# Tuning a minibinder against a MarR family regulator

The target is a MarR family DNA-binding transcriptional regulator from Micrococcales, or possibly one domain of it: MIPHGTTAREEQRSQAGEELSPSELAAWRGMLRLTHRLRRDLGEQLSTHHDLSMADYDVLVALAAAPDRSMRMSELADIVLQPRSSLSRIVGSLERRRLVQRSRVESDARGSSAALTAEGYRLFAQAHRTHIAGVRHRFLEHLSTDQLEDLATAWKCVDPDVEHG

The starting design is a 75-residue minibinder: PPGLFRLMEEALSLLLKFKEQLLDDDDDDDGEEGDAAFRAKEELATDLMDEFLDSETPEEFEAFKRKIRRLAAAQ

Co-folded model of the target and the binder:
């Protein structure tokens, strides 16, 4: 006869599966809070010093890292994690400021590319220094080397592709 | 009644749906005034996320959900 061990253990397992432990909740909420607040504060800093939103800066960074400082709009949307409509608005605003220039792709009538202008790259370089200082001040300098290594390891466990960003 | 984590997730889901609708570019013009209006919507979305993250009790999450519903109805 097979034992009937389906009572208290299954109820305990079910209850634990419905709730997060205090450390699990702290990690989850901490990630949400820190990600949002860092981007808000860093964006305010970019706005004050360079008249750039965080989203503007993300576009400039992506283009600055690309070959010929140019990228297809579809690729850019994937990299900056913006909906296509929001990206089009952002790039249009940067284009009106002469920081970015769009062009049609001759081999693909439906595709377009965005490229940094010389002034766009110059502003990016200044904003990049401001951004790095902000990231260090608000985040990195509060952690020991060991904590930074543990955090990097944790990101690899959760998202194996995290290194290629 | 729902547990705290479920209430948190319901409030977050409602906020994210509102944010997506708020930032839909179909309603904005392409000029500088349209750019300013879009930035104001981005600021509102940012402020709402901060309010959500400051919420801790079931009552606060329910009040937050009501606020989002009012804002969505005003759109």
């Amino acid at each position: 006869m097979i034992p009937h061990g389906t009572t208290a253990r299954e109820e305990q397992r079910s209850q634990a599966g419905e709730e997060l432990s205090p450390s699990e909740l702290a990690a989850w909420r901490g990630m949400l809070r820190l990600t949002h607040r860092l981007r808000r504060d860093l964006g305010e800093q970019l706005s004050t010093h360079h008249d750039l939103s965080m989203a503007d800066y993300d576009v400039l960074v992506a283009l600055a890292a690309a070959p010929d400082r140019s990228m297809r709009m579809s690729e850019l949307a994937d990299i900056v994690l913006q909906p296509r409509s929001s990206l089009s608005r952002i790039v249009g605003s940067l284009e009106r400021r002469r920081l970015v220039q769009r062009s049609r792709v001759e081999s693909d009538a439906r595709g377009s590319s965005a490229a940094l202008t010389a002034e766009g790259y110059r502003l990016f370089a200044q904003a990049h220094r401001t951004h790095i200082a902000g990231v260090r001040h608000r985040f990195l300098e509060h952690l020991s080397t060991d904590q930074l290594e543990d955090l990097a390891t944790a990101w690899k466990c959760v998202d194996p592709d995290v290194e290629h960003g | 009644p729902p547990g705290l984590f479920r209430l948190m997730e319901e409030a977050l889901s409602l906020l994210l749906k509102f944010k997506e609708q708020l930032l839909d570019d179909d309603d904005d013009d392409d000029g500088e005034e349209g750019d300013a209006a879009f930035r104001a919507k981005e600021e509102l979305a940012t402020d709402l996320m901060d309010e959500f993250l400051d919420s801790e009790t079931p009552e606060e999450f329910e009040a937050f959900k009501r606020k989002i519903r009012r804002l969505a109805a005003a759109q």

The site is mostly helical and rich in arginine. At one end, target residues E18, E19 and L20 lead into L25 and W28. Next come R29, L32, R33, H36, R37 and R40, and a separate patch holds S85, S86, S88, R89, G92, S93 and R96. The binder's first helix lies against the L20 end, its acidic loop reaches toward R89, and its second helix runs from there past H36 to R29.

Every structure and outcome here is computed, and none is measured. Each mutant is made from the best design so far, called the template, and compared with it.

Mutant 1. The swaps are D25->E in the loop and M49->F in the second helix. D25 forms a salt bridge with the target's R89, while M49 rests on its H36. The predicted affinity shows no real departure from the template, which stays as it is. F49 still rests on H36. E25 finds no steady partner, but the binder's D27 picks up a backbone hydrogen bond to R89, so the loop may be compensating.

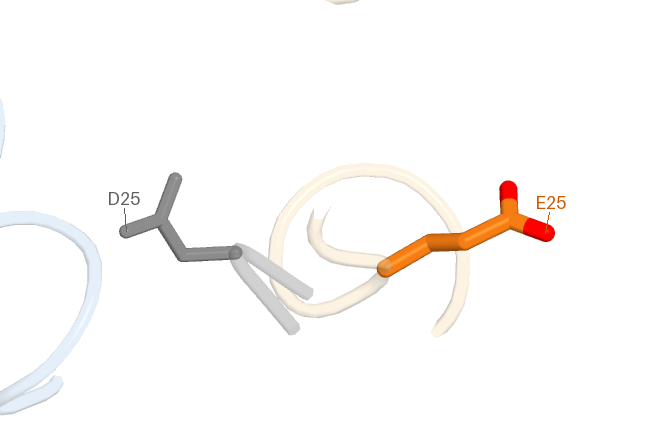
The D25->E swap with the old binder laid onto the new pose, old side chain gray and new one orange; target residues, blue in these close-ups, are too distant to appear here. Only one of the repeated predictions is pictured each time, with dashes for its possible hydrogen bonds; the discussion ignores those that don't recur across predictions.

Mutant 2. Here the loop takes D27->A and the second helix takes L53->F. D27 has no steady contact, whereas L53 sits against target L32, R33 and H36 and makes backbone hydrogen bonds to R29 and R33. This variant gains affinity in the model and becomes the template. A27 only grazes R89, and F53 keeps the leucine's partners. A broad ring may fill that spot more fully, though the contacts show no clear gain and either swap could be responsible.

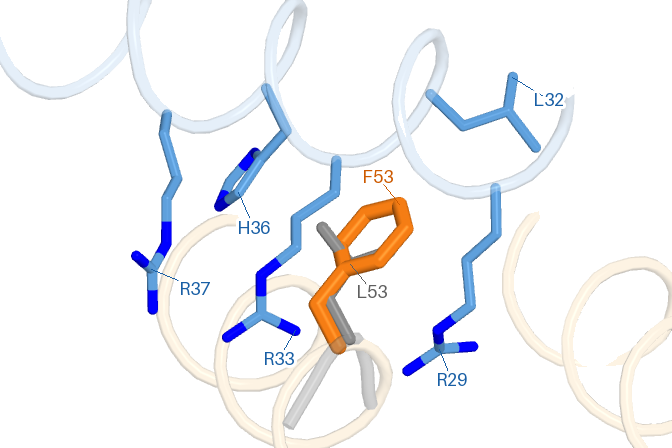
The L53->F swap among target residues R29, L32, R33, H36 and R37.

Mutant 3. D35->E changes a second-helix residue that forms salt bridges with target R89 and R96. Per the model, it probably impairs recognition of the target, and it is dropped. E35 holds on to R96 alone, and the binder's D25 and D29 also lose their bonds to R89. Since the charge is unchanged, geometry is the likely cause: an extra methylene seems to move the carboxylate away from the spot where it can serve both arginines.

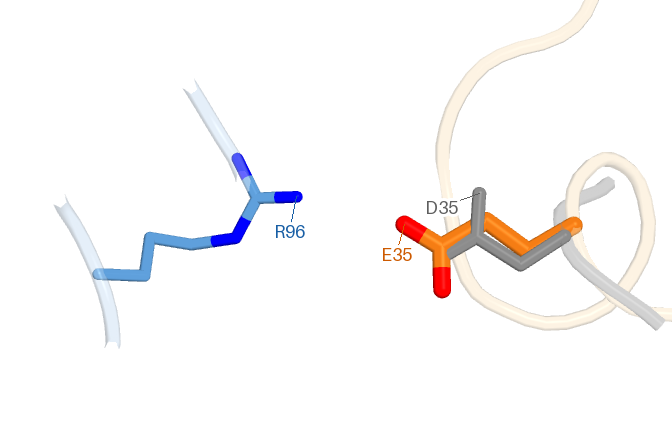
The D35->E swap beside target R96, with the old binder laid onto the new pose.

Mutant 4. F53->D replaces the ring lying against target L32, R33 and H36. It makes for a worse predicted binder, so F53 stays. D53 still touches R33 and keeps the backbone bond to R29, but lets go of L32 and H36. Even with arginines nearby it forms no salt bridge, which suggests that this spot needs surface coverage more than negative charge.

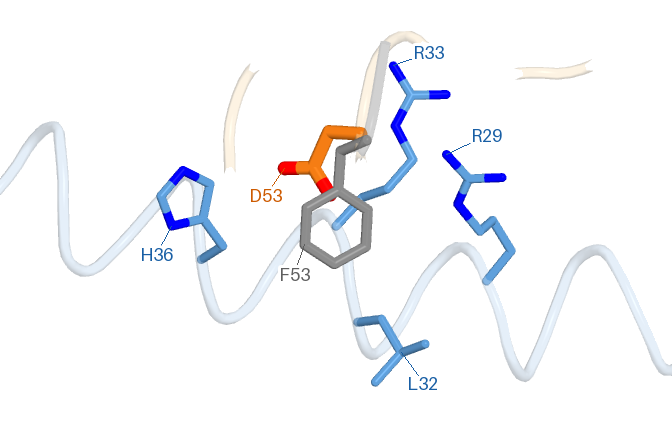
The F53->D swap with target R29, L32, R33 and H36.

Mutant 5. In the first helix, F5->Q alters a residue that leans on target L20 and makes a backbone hydrogen bond to E19. Engineered into the template, it is expected to preserve binding, and it is not carried forward. Q5 lies against E19, L20 and L25 and hydrogen bonds to the backbone of L20. That polar contact may make up for the missing ring.

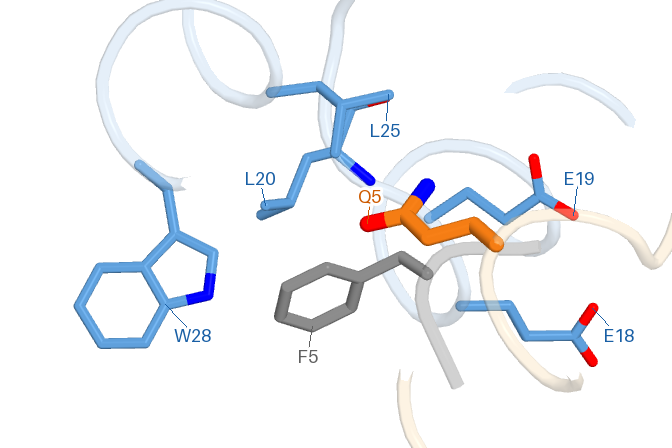
The F5->Q swap near target E18, E19, L20, L25 and W28.

Mutant 6. A27->G and D30->K both fall in the loop, where A27 brushes target R89 and D30 brushes R96. They leave the binder's modelled hold about as it was, and the template stands. G27 just reaches S85 and S88, and K30 has no steady contact. Several loop hydrogen bonds vanish while the binder's D29 gains a salt bridge to R96, so neighboring acids may cover for the reversed charge.

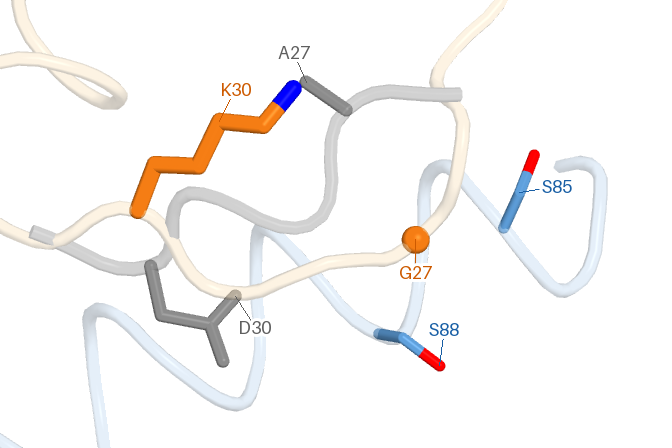
The A27->G and D30->K swaps, with target S85 and S88 and the old binder laid onto the new pose.

Mutant 7. This one pairs R6->I in the first helix with D25->L. R6 barely reaches target E19, while D25 has its salt bridge to R89 and a backbone hydrogen bond to S85. Predicted affinity declines, and neither swap is kept. I6 skims E18, and L25 makes no steady contact. Glutamate also lost contact at position 25 without an evident cost, so removing the negative charge may matter more than breaking that particular bridge. R6->I could contribute as well.

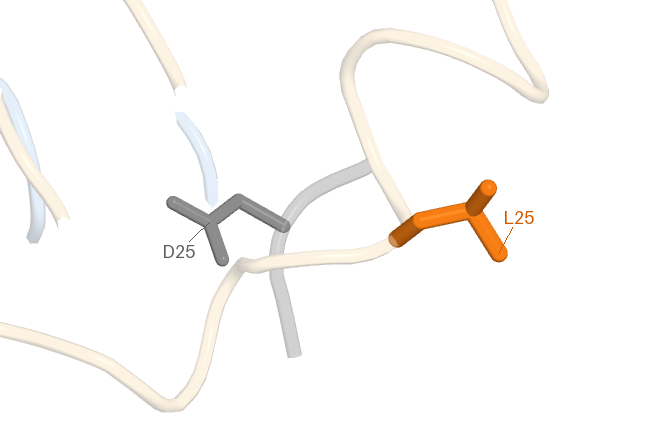
The D25->L swap, with the old binder laid onto the new pose and no target residue near enough to draw.

Mutant 8. L12->R changes a first-helix residue that only just touches target L32. The variant is predicted to gain affinity and becomes the template. R12 now packs against L32, the binder's F5 settles onto E19, and its F52 adds a backbone hydrogen bond to R29. Arginine is a surprising choice for so basic a site, but its long aliphatic stem can probably reach the leucine while the charged tip stays in water.

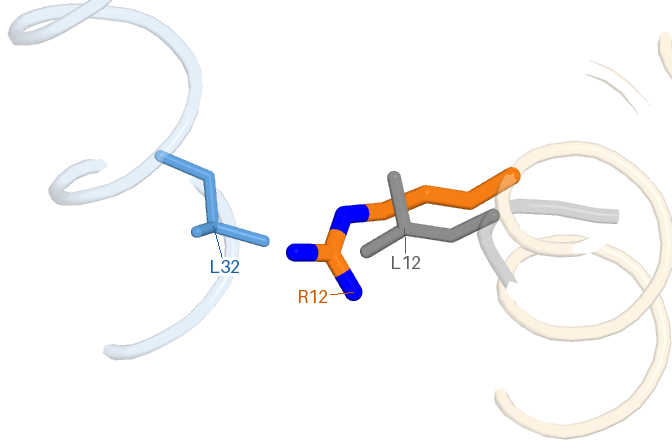
The L12->R swap next to target L32.

Mutant 9. D35->N and T46->H both sit in the second helix. D35 bridges target R89 and R96, and T46 rests against R40. Per the model, the pair probably impairs recognition severely, and it is discarded. N35 has aspartate's shape without its charge and merely grazes S93 and R96. H46 stays on R40 and adds a backbone hydrogen bond. The lost salt bridges are the likelier cause, given mutant 3, though the histidine is not tested alone.

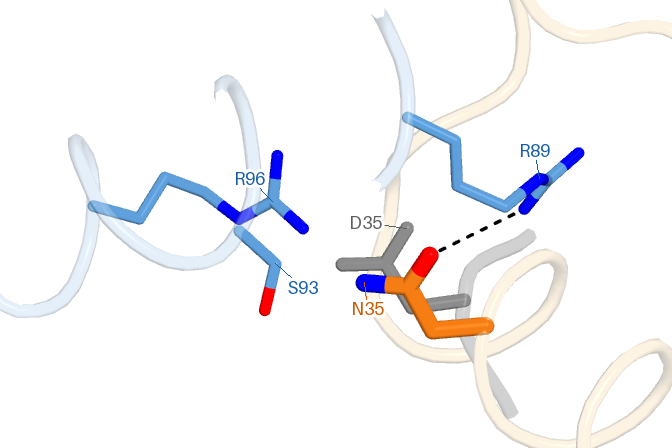
The D35->N swap with target R89, S93 and R96.

Mutant 10. The swaps are D50->G and F53->R. In the second helix, D50 hydrogen bonds to target H36 and pairs with R40, while F53 covers L32, R33 and H36. Together they make for a far worse predicted binder, and the template is unchanged. The model cannot place this mutant with confidence, so there are no new contacts to read. Losing an acid, putting glycine in a helix and pushing a positive charge toward R33 could each do harm.

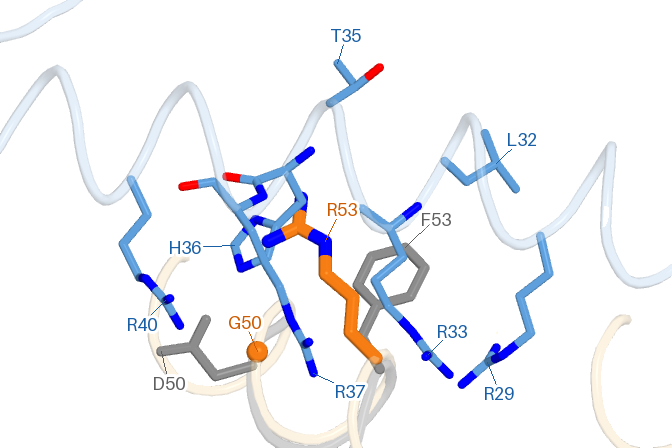
The F53->R and D50->G swaps laid onto the earlier design's pose, with target R29, L32, R33, T35, H36, R37 and R40.

Mutant 11. D26->N alters a loop residue that skims target S85 and R89, and F53->H alters the ring on L32, R33 and H36. Built into the template, they are computed to preserve binding, and neither is adopted. N26 still skims R89. H53 keeps all of the phenylalanine's partners, and the binder's E56 gains salt bridges to R29 and R33. A flat ring seems able to serve here even when it is fairly polar.

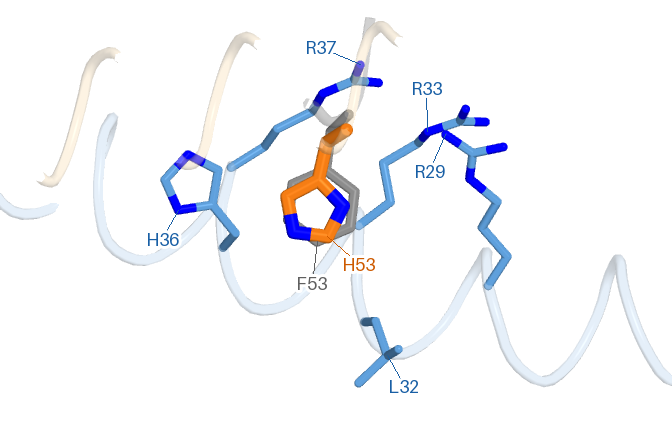
The F53->H swap among target R29, L32, R33, H36 and R37.

Mutant 12. A27->Y comes with T46->D. A27 makes only glancing contact with target R89, and T46 lies against R40. The pair leaves the predicted hold tighter, and this becomes the template. Y27 packs against S88 and R89 and hydrogen bonds to R96. D46 touches H36 and forms a salt bridge with R40, while the binder's D29, D30 and D47 gain bridges to R96, R89 and R40, respectively. Both swaps suit an arginine-rich surface, one offering a ring to lie against and the other an opposite charge, so the credit cannot be divided.

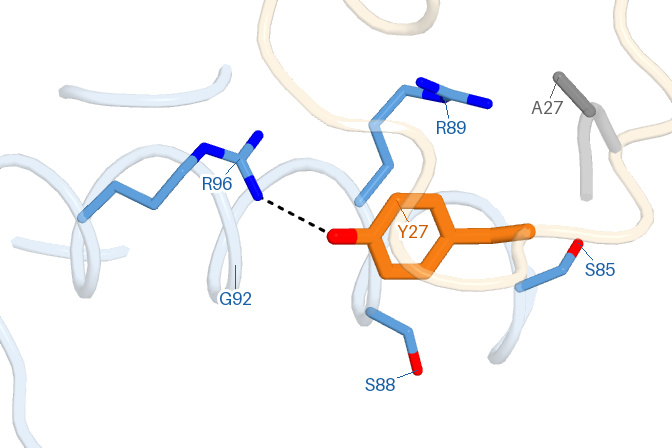
The A27->Y swap with target S85, S88, R89, G92 and R96, the old binder laid onto the new pose.

Mutant 13. R12->K and F53->Q change residues that both touch target L32, with F53 also covering R33 and H36. Predicted affinity falls far below the template's, and both are rejected. K12 barely reaches W28 and L32. Q53 stays on L32 and R33 and hydrogen bonds to the L32 backbone, but loses H36, as aspartate did. Thinner packing in this region is a plausible cause, and either swap may be behind it.

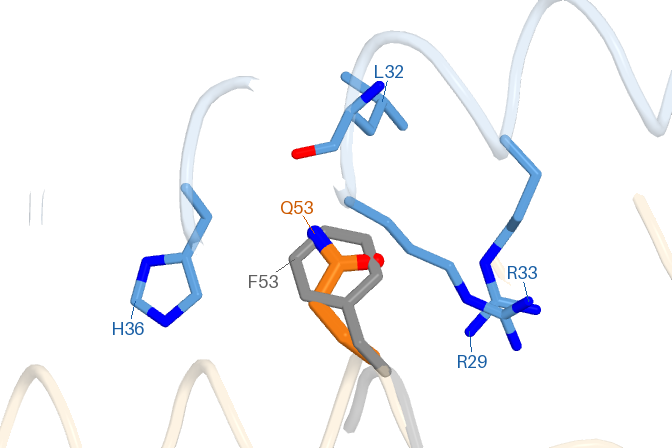
The F53->Q swap with target R29, L32, R33 and H36.

Mutant 14. P1->Y changes the binder's first residue, and R39->H changes one in its second helix. Neither old side chain has a steady target contact. The variant keeps roughly the same modelled affinity, so the template remains. Y1 brushes target E19 and H39 stays clear of the target, as befits peripheral positions. The binder's D54 loses its salt bridge to R37 at no apparent cost.

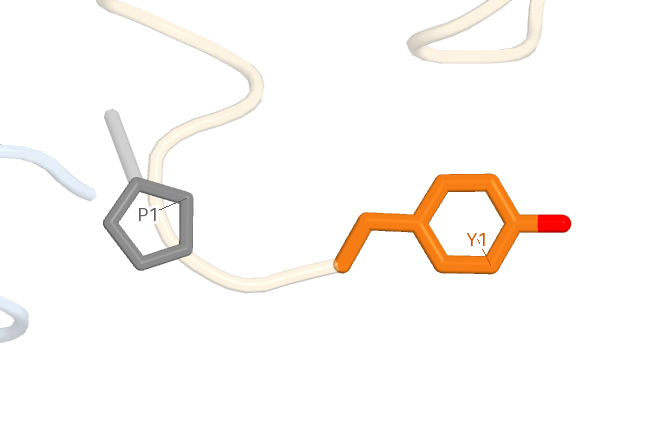
The P1->Y swap, with the old binder laid onto the new pose and no target residue within drawing range.

Mutant 15. E9->A in the first helix accompanies D25->N. E9 grazes target W28, and D25 bonds to S85 and R89. Per the model, recognition probably suffers, and the swaps are set aside. Neither new residue holds a steady contact. The loop finds other hydrogen bonds, but the binder's Y27 slips off S88 and its D30 loses R89. This fits a preference for negative charge at position 25, although E9->A removes an acid too.

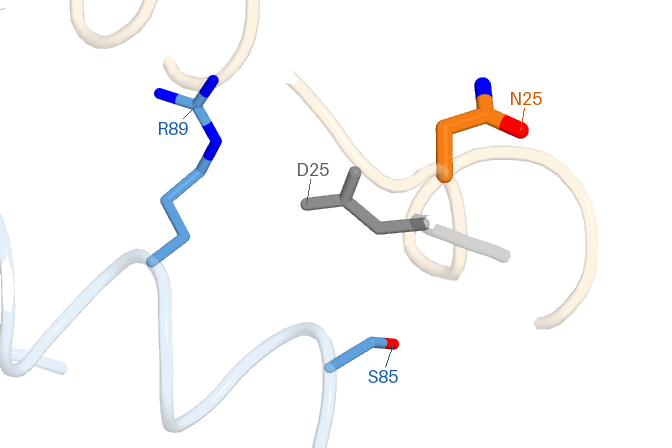
The D25->N swap near target S85 and R89.

Mutant 16. The swaps are F5->W and M49->N. F5 touches target L20 and has a backbone bond to E19, while M49 lies on H36. They make for a worse binder in the prediction and are not kept. W5 spreads across L20, L25 and W28, but the backbone bonds from binder positions 4 and 5 to E19 disappear. N49 still touches H36. Tryptophan's bulk may displace the start of the helix, or asparagine may cover H36 less well than methionine or phenylalanine.

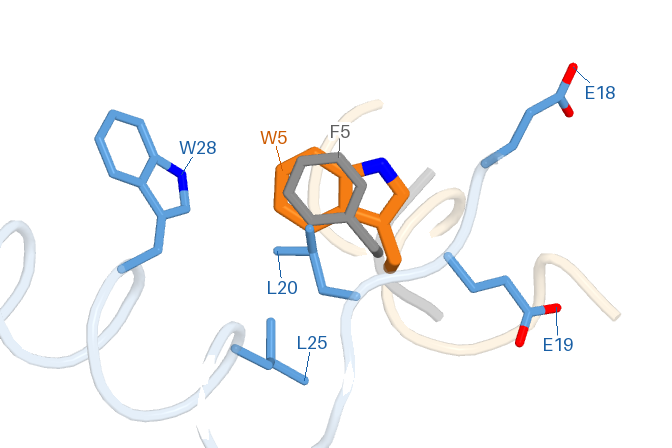
The F5->W swap with target E18, E19, L20, L25 and W28.

The best design overall is mutant 12, which carries L12->R, D27->Y, T46->D and L53->F. It is predicted to bind far better than the start, with a confidently modelled interface.

Its sequence is: PPGLFRLMEEARSLLLKFKEQLLDDDYDDDGEEGDAAFRAKEELADDLMDEFFDSETPEEFEAFKRKIRRLAAAQ

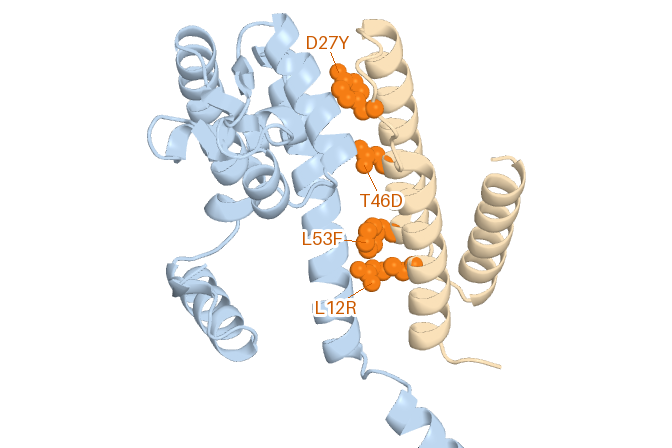
The final complex, with the target pale blue, the binder pale orange and the side chains that differ from the start as orange spheres.

So what does this target want? The predictions favor acids placed against its arginines. The clearest case is binder D35, which meets target R89 and R96 and loses ground even as glutamate. Binder D46 and D50, helped by E43 and D47, gather around target R40. In the loop, the predictions lean toward an acid at position 25 and tyrosine at 27, though both were tested only alongside other swaps.

They also favor good packing around target L32 and H36: a ring at binder position 53, either phenylalanine or histidine, and arginine at 12 to reach L32. Methionine or phenylalanine serves at 49, and phenylalanine or glutamine at 5, while positions 1 and 39 look tolerant.

The predictions argue against lengthening D35 or putting aspartate at 53. Less certainly, because these swaps came in pairs, they disfavor neutralizing D25, D35 or D50, glutamine or arginine at 53, lysine at 12, tryptophan at 5 and asparagine at 49.